Mutating a minibinder against an Arabidopsis Gnk2-homologous domain

The starting design is an 83-residue minibinder that lays its third and fourth helices across the strands of its target, the Gnk2-homologous domain of putative cysteine-rich repeat secretory protein 19 from Arabidopsis thaliana.

Starting design: MKSIAEIIQEIIERLESDDDDVEELLKELKKQIKDKDFFDSVKLIANQARKAKKKKDKKLFPKLIKLLKKAINLVEAGSALSQ

Target: YLHHKCVVNQGKYKPGSKYEKSLDDIIQSFSNKDKDSYGFRTGYSMKAYGKEPDMVSITYQCRIDSRGPKCQSCVVTAGYELLRKRCPRYKEAIIWYDQCLVEFSSLDT

The binder's Phe38 and Leu74 rest on target Tyr44 and Met46, its Ser41 hydrogen-bonds to a strand backbone, and its Asp37 and Lys70 form salt bridges. Residues belong to the binder unless marked as the target's. Every structure here, and every gain or loss in binding, is a computational estimate rather than a measurement.

1. Does S41K+L60Q+S82P make the binder bind better? Prediction: no, it binds far worse than the start. Ser41 had hydrogen-bonded to the backbone of target Met46 and Ala48, Leu60 had touched target Glu52, and Ser82 had grazed target Ile64. The mutant cannot be placed reliably. Lysine may be too long for the serine's site, and proline may disturb the helix end.

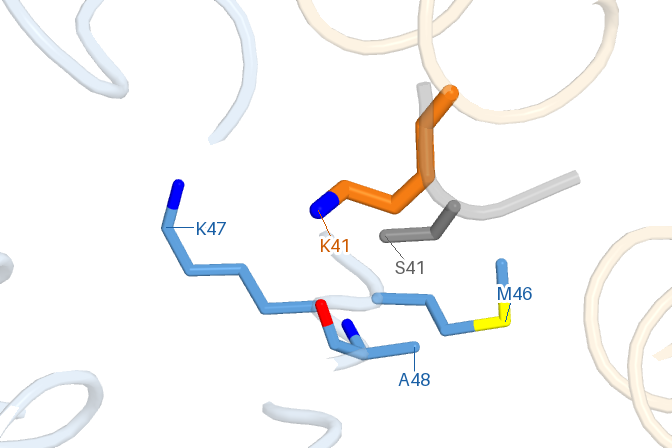
S41K beside target Met46, Lys47 and Ala48, with the old side chain gray, the new one orange and target residues blue. The close-ups each come from a single predicted structure, whose polar contacts are dashed; the description keeps to bonds found in a majority of the models.

2. After S41V+L64G, does binding go down? Prediction: yes, it goes down. Val41 still lies against the same strand but has no hydroxyl to bond with its backbone, and Gly64 gives up leucine's contact with target Leu107. The salt bridge from Asp37 to target Lys33 also disappears. Either mutation could be responsible.

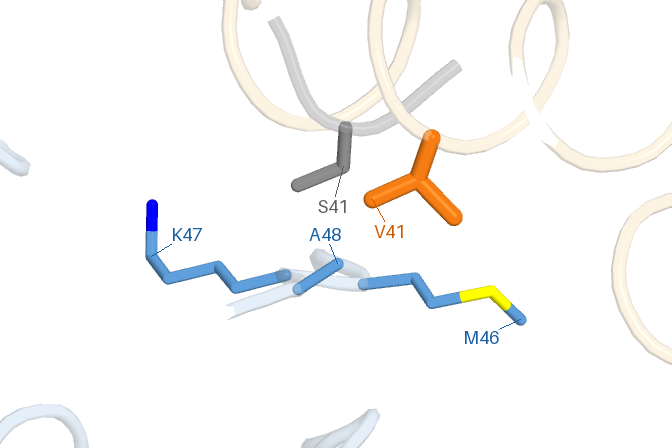
S41V beside target Met46, Lys47 and Ala48.

3. What would you expect G78A+L81Q to do to binding, if anything? Prediction: probably strengthen it. Gly78 hardly reached target Tyr44, whereas alanine's methyl group rests against it. Gln81 keeps leucine's contact with target Ile64 and adds a hydrogen bond to its backbone. Either could help, and both are carried forward in the new running best.

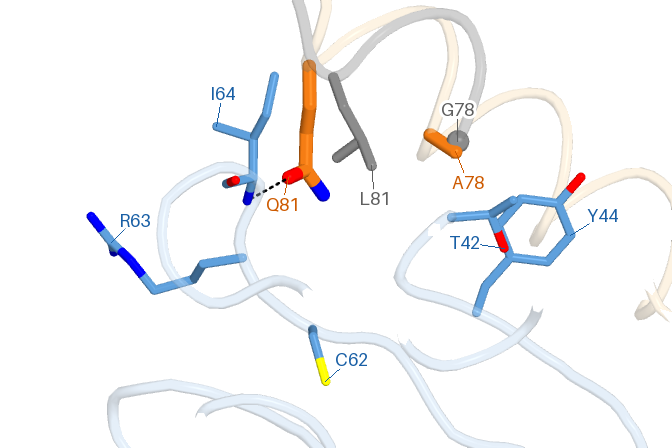
G78A+L81Q with target Tyr44 and Ile64.

4. Does D37V+I45L weaken binding? Prediction: yes, greatly, compared with the running best. Val37 still touches target Lys47 but cannot form the salt bridge that aspartate made with it. Leu45 meets target Ala48 as isoleucine did, while Gln81 loses its hydrogen bond. The missing charge is a plausible cause, though it is not tested alone.

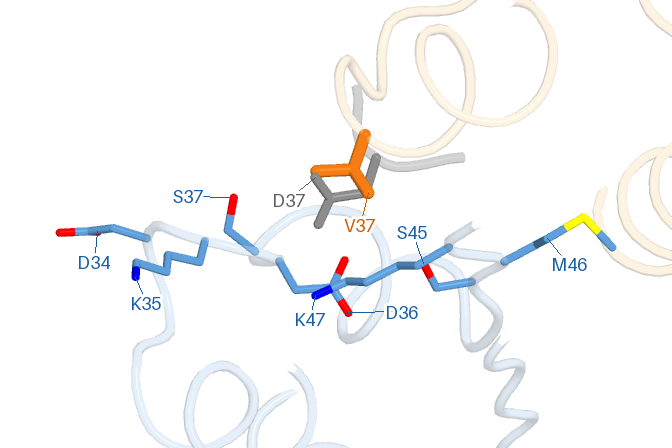
D37V near target Ser45, Met46 and Lys47.

5. Does K34S+Q81L sacrifice binding strength? Prediction: yes, strength is sacrificed. Ser34 lies against target Tyr38 as lysine did. Returning to Leu81 preserves contact with target Ile64 but removes the amide that bonded to its backbone, which may account for the loss.

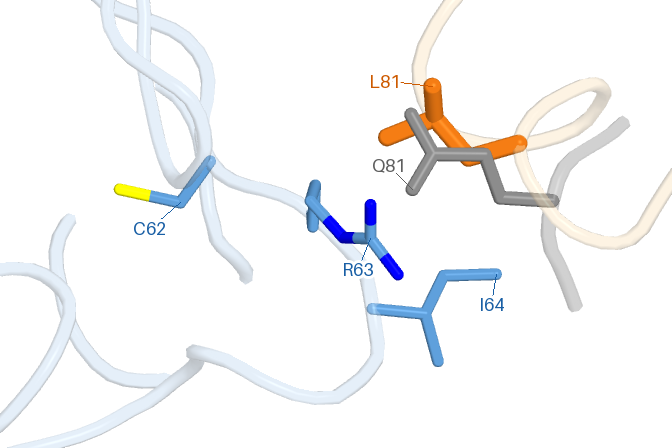
Q81L beside target Cys62, Arg63 and Ile64.

6. Does K34R+F38V improve binding? Prediction: no, it binds worse. Arg34 lets go of target Tyr38, and Val38 reaches neither target Tyr44 nor Met46. The binder shifts, and Asp35 loses its hydrogen bond to target Ser45. Valine is probably too short to replace an aromatic ring on this hydrophobic patch.

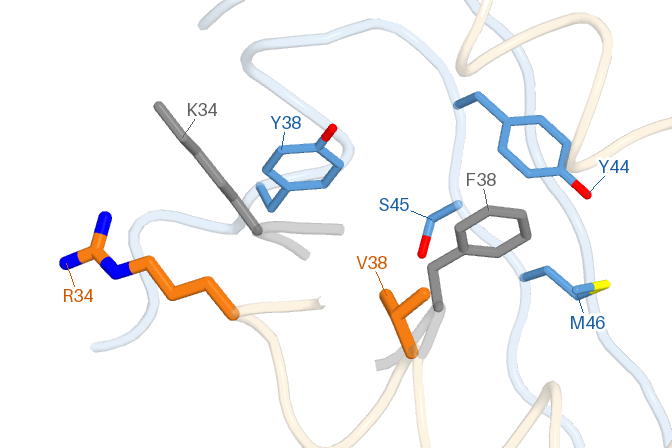
K34R+F38V with target Tyr38, Tyr44 and Met46.

7. With K63R+K70D, does binding drop? Prediction: yes, it drops. Lys70 had paired with target Glu103 and hydrogen-bonded to target Ser105. In a shifted pose, Asp70 bonds to target Tyr44 instead, and Arg63 leaves target Leu107 and Asp108 for a salt bridge with target Glu92. An acid at position 70 probably suits the neighborhood of target Glu103 poorly.

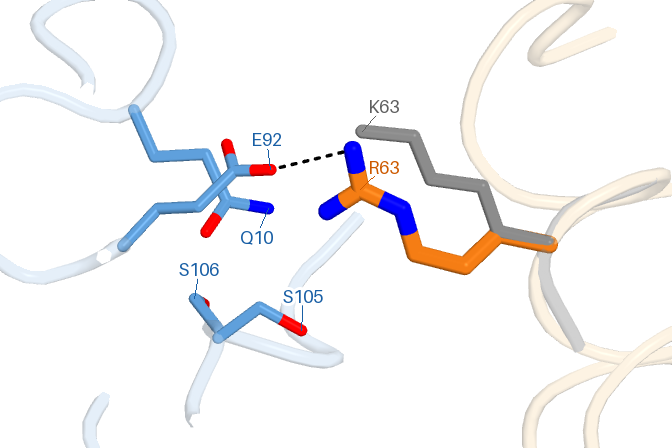
K63R near target Glu92, Ser105 and Ser106, with the old binder laid onto the new pose.

8. What should K34F+Q81L do to binding strength? Prediction: probably weaken it. Phe34 maintains the contact with target Tyr38, but Leu81 only brushes target Ile64 and cannot bond to its backbone. Both mutants that restore Leu81 fall behind, which suggests glutamine is useful here, although both also change Lys34.

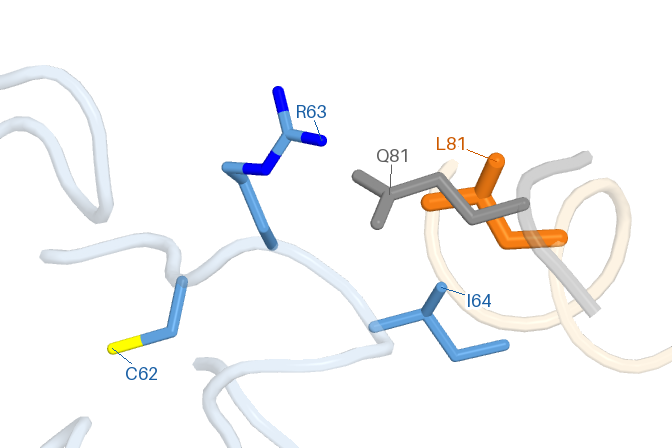
Q81L with target Cys62, Arg63 and Ile64.

9. Does L64I+A71Y weaken binding? Prediction: yes, severely. Ile64 loses leucine's hold on target Leu107. Tyr71 touches target Met46, as alanine did, but the packing around that methionine changes: Ile45 and Leu67 gain contact and Leu74 loses it. The large ring may crowd a space that suits a methyl group.

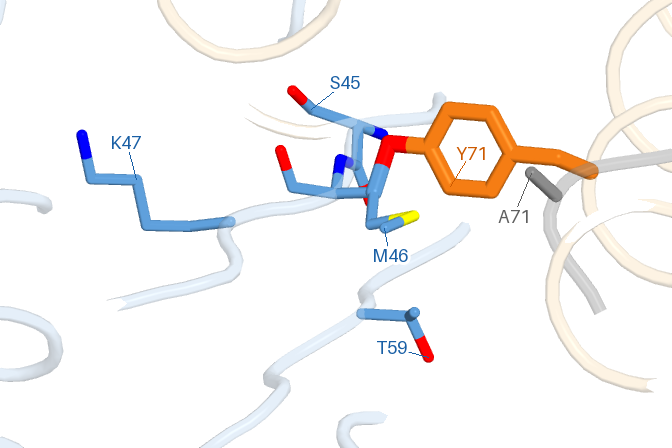
A71Y near target Met46 and Thr59.

10. Does K34L+A71L+S82Q cost binding strength? Prediction: yes, a great deal. Leu34 stays on target Tyr38, and Gln82 meets target Ile64 more fully than serine did. Leu71 remains against target Met46, but Leu74 again loses that contact, and Leu67 leaves target Ser57. The repetition points toward excess bulk at position 71, without isolating it.

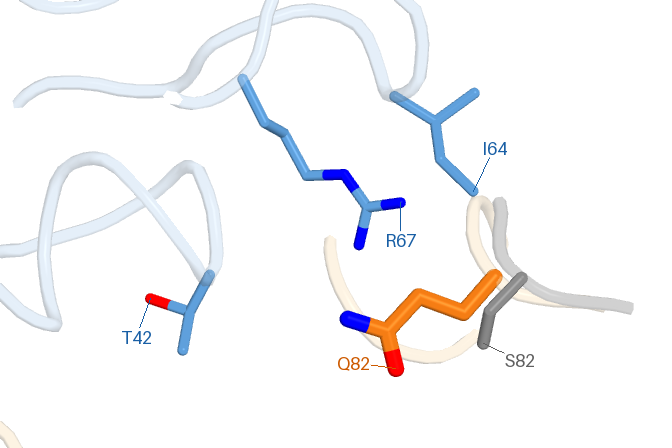
S82Q beside target Thr42, Ile64 and Arg67.

11. Does K34I+V75L give a tighter binder? Prediction: no, binding is weaker. Both positions keep their partners, target Tyr38 and Tyr44 respectively. Neighboring Leu74, however, comes away from target Tyr44, Met46 and Gln61. Perhaps the longer side chain at position 75 props the helix off the strands.

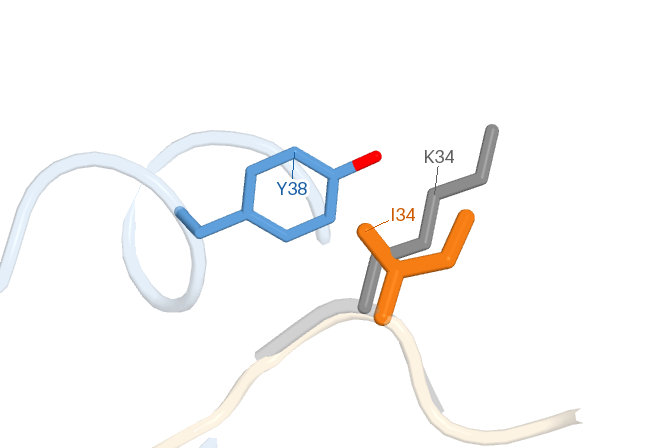
K34I against target Tyr38.

12. After F38G+K70S+Q81R, does binding fall? Prediction: yes, steeply. Gly38 has no side chain to cover target Tyr44 and Met46. Ser70 touches target Tyr44 but forfeits lysine's bonds to target Glu103 and Ser105. The binder shifts, and Arg81 sits near target Arg41 and Arg67, where like charges probably repel. All three mutations could contribute.

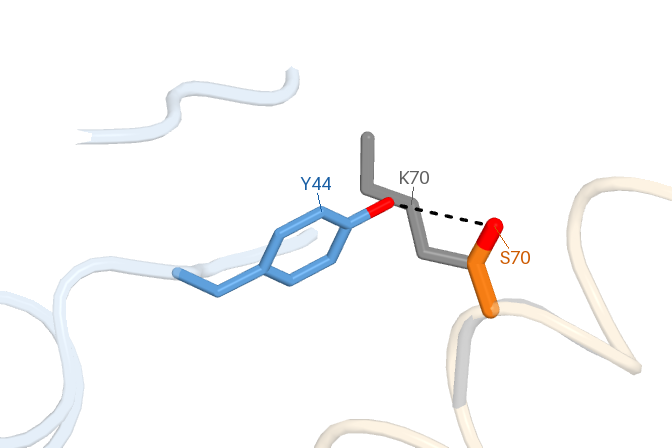
K70S beside target Tyr44, with the old binder laid onto the new pose.

13. How would you expect D35F+Q48D+A78L to affect binding? Prediction: probably weaken it greatly. No dependable pose emerges, so only the old contacts offer clues. Asp35 had hydrogen-bonded to target Ser45 and the backbone of target Gly39, which phenylalanine's side chain cannot do. Gln48 had skimmed target Glu52, an awkward neighbor for aspartate, and leucine may overfill Ala78's place on target Tyr44.

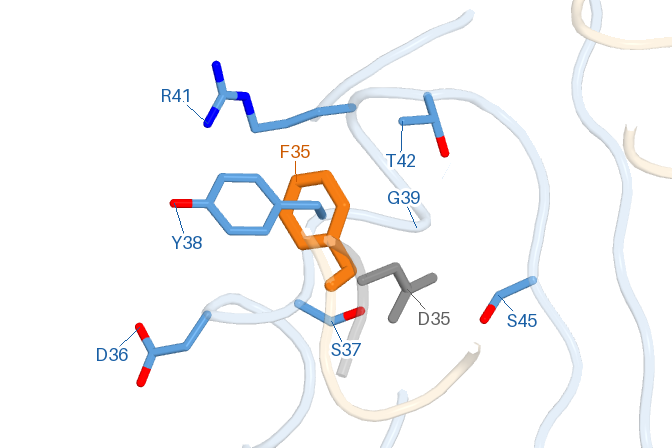
D35F near target Tyr38, Gly39 and Ser45, with the mutant laid onto the earlier design's pose.

14. Does K34W+D37Y+V75M weaken binding? Prediction: yes, by a wide margin. Lys34 had rested on target Tyr38, Asp37 had paired with target Lys47, and Val75 had met target Tyr44. Where the mutant sits is uncertain, but three larger side chains and the loss of an acid may together spoil the fit.

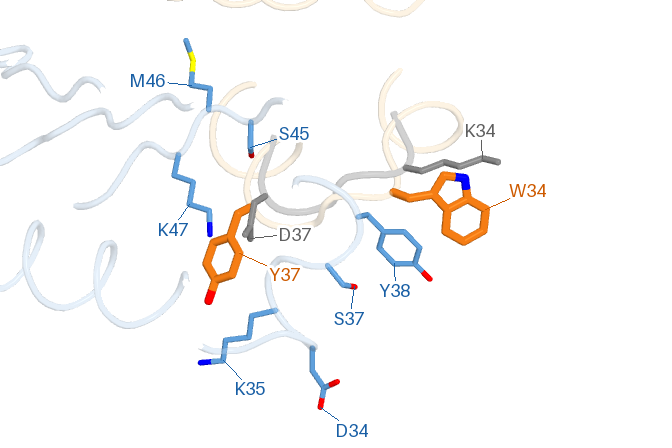
K34W+D37Y with target Tyr38 and Lys47.

15. Does D37L+L44A+K70R sacrifice binding strength? Prediction: yes, heavily. Leu37 cannot pair with the charge of target Lys47, and Ala44 falls short of target Ala48 and Met55. In the altered pose, Arg70 retains the salt bridge to target Glu103 but loses lysine's contacts with target Met46, Thr59 and Ser105. Charge alone may therefore not replace Lys70.

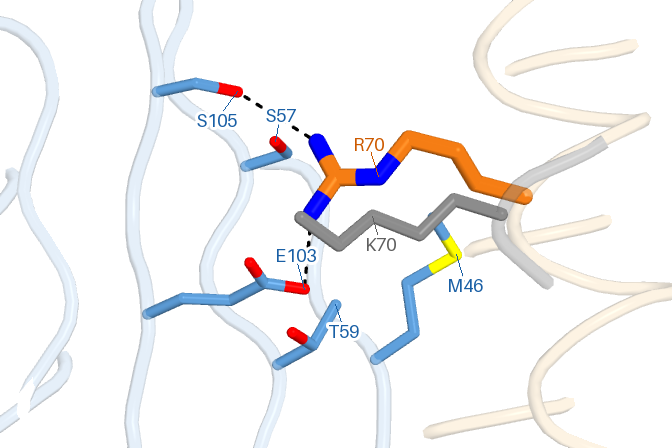
K70R among target Met46, Thr59, Glu103 and Ser105.

16. Does F38M+K55W make the binder bind better? Prediction: no, it binds worse. Met38 keeps contact with target Tyr44 but loses target Met46, suggesting that a flexible chain covers this patch less well than a ring. Trp55 gives up a salt bridge to target Glu52 and finds no lasting partner. Either loss could matter.

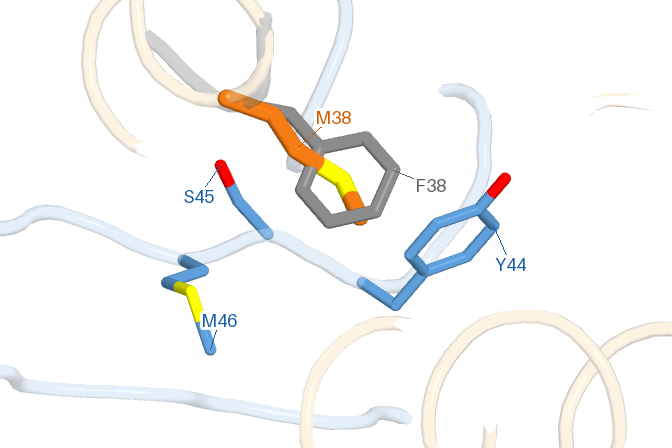
F38M beside target Tyr44, Ser45 and Met46.

17. After D35R+L64R+K70W, does binding go down? Prediction: yes, far down. The mutant has no trustworthy placement. It removes the acid that bonded to target Gly39 and Ser45, puts a charge where leucine met target Leu107, and takes away the partner of target Glu103. Each change plausibly mismatches its part of the surface.

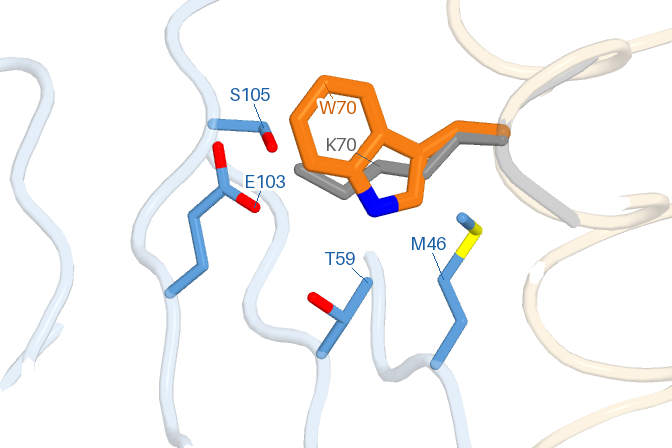
K70W near target Met46, Glu103 and Ser105, with the mutant laid onto the earlier design's pose.

18. What would you expect from K58P+K63E+A77K? Prediction: probably stronger binding. Pro58, in a loop, stays clear of the target as lysine did, and Lys77, like alanine, only grazes target Gln61. Glu63 keeps the contact with target Leu107 and the backbone hydrogen bond to target Asp108, and now also lies against that aspartate. Elsewhere, Gln48 bonds to the backbone of target Glu52, Asp57 is no longer close to that like charge, and Leu64 reaches target Met55. Gln81 loses its hydrogen bond, and Leu67 leaves target Ser57. The direct contacts explain little, so the benefit may be indirect. All three mutations are kept.

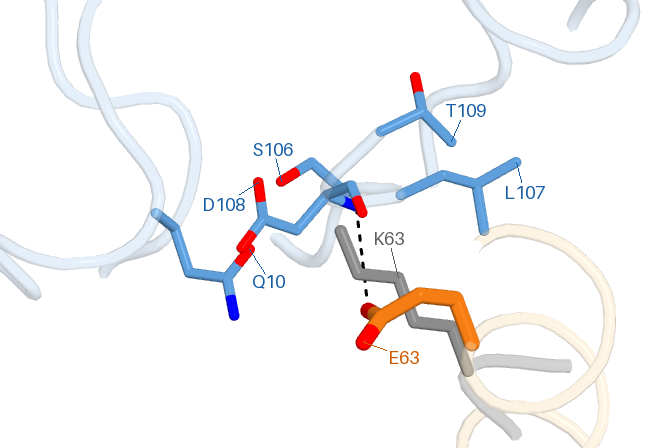
K63E beside target Leu107, Asp108 and Thr109.

The best design overall is the start plus K58P+K63E+A77K+G78A+L81Q. It is predicted to bind far better than the starting design, with a confidently modelled interface.

Final design: MKSIAEIIQEIIERLESDDDDVEELLKELKKQIKDKDFFDSVKLIANQARKAKKKKDPKLFPELIKLLKKAINLVEKASAQSQ

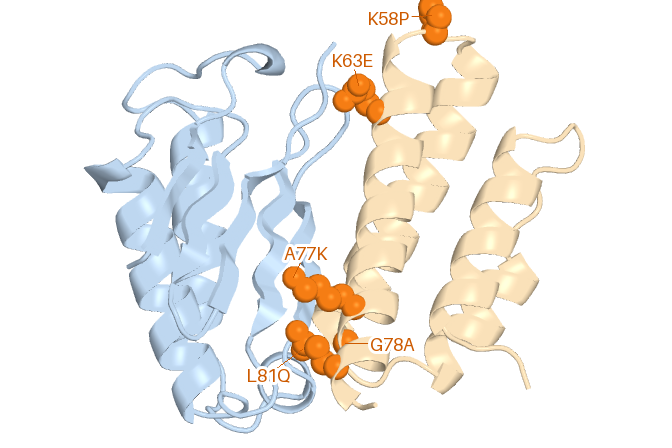
The final complex, with the target pale blue, the binder pale orange and side chains that differ from the start as orange spheres.

What, then, does this target want? The predictions favor a closely fitted hydrophobic center over target Tyr44 and Met46: an aromatic ring at binder position 38, leucine at 74, valine at 75 and small alanines at 71 and 78. Beside it, aliphatic Leu44, Ile45, Leu64 and Leu67 cover target Ala48, Met55 and Leu107.

Around that center they favor matched polar groups: Ser41 for the strand backbone, Asp35 for target Ser45, Asp37 for target Lys33 and Lys47, Lys55 for target Glu52, and Lys70 for target Glu103 and Ser105. Gln48 and Glu63 add hydrogen bonds to the backbone of target loops. Glutamine appears preferable at 81, though its hydrogen bond is absent from the final model.

The predictions disfavor shrinking Phe38, adding bulk at 71 or 75, removing the acids at 35 and 37, and replacing Ser41 or Lys70. Because every mutant combines several mutations, each of these preferences remains an inference.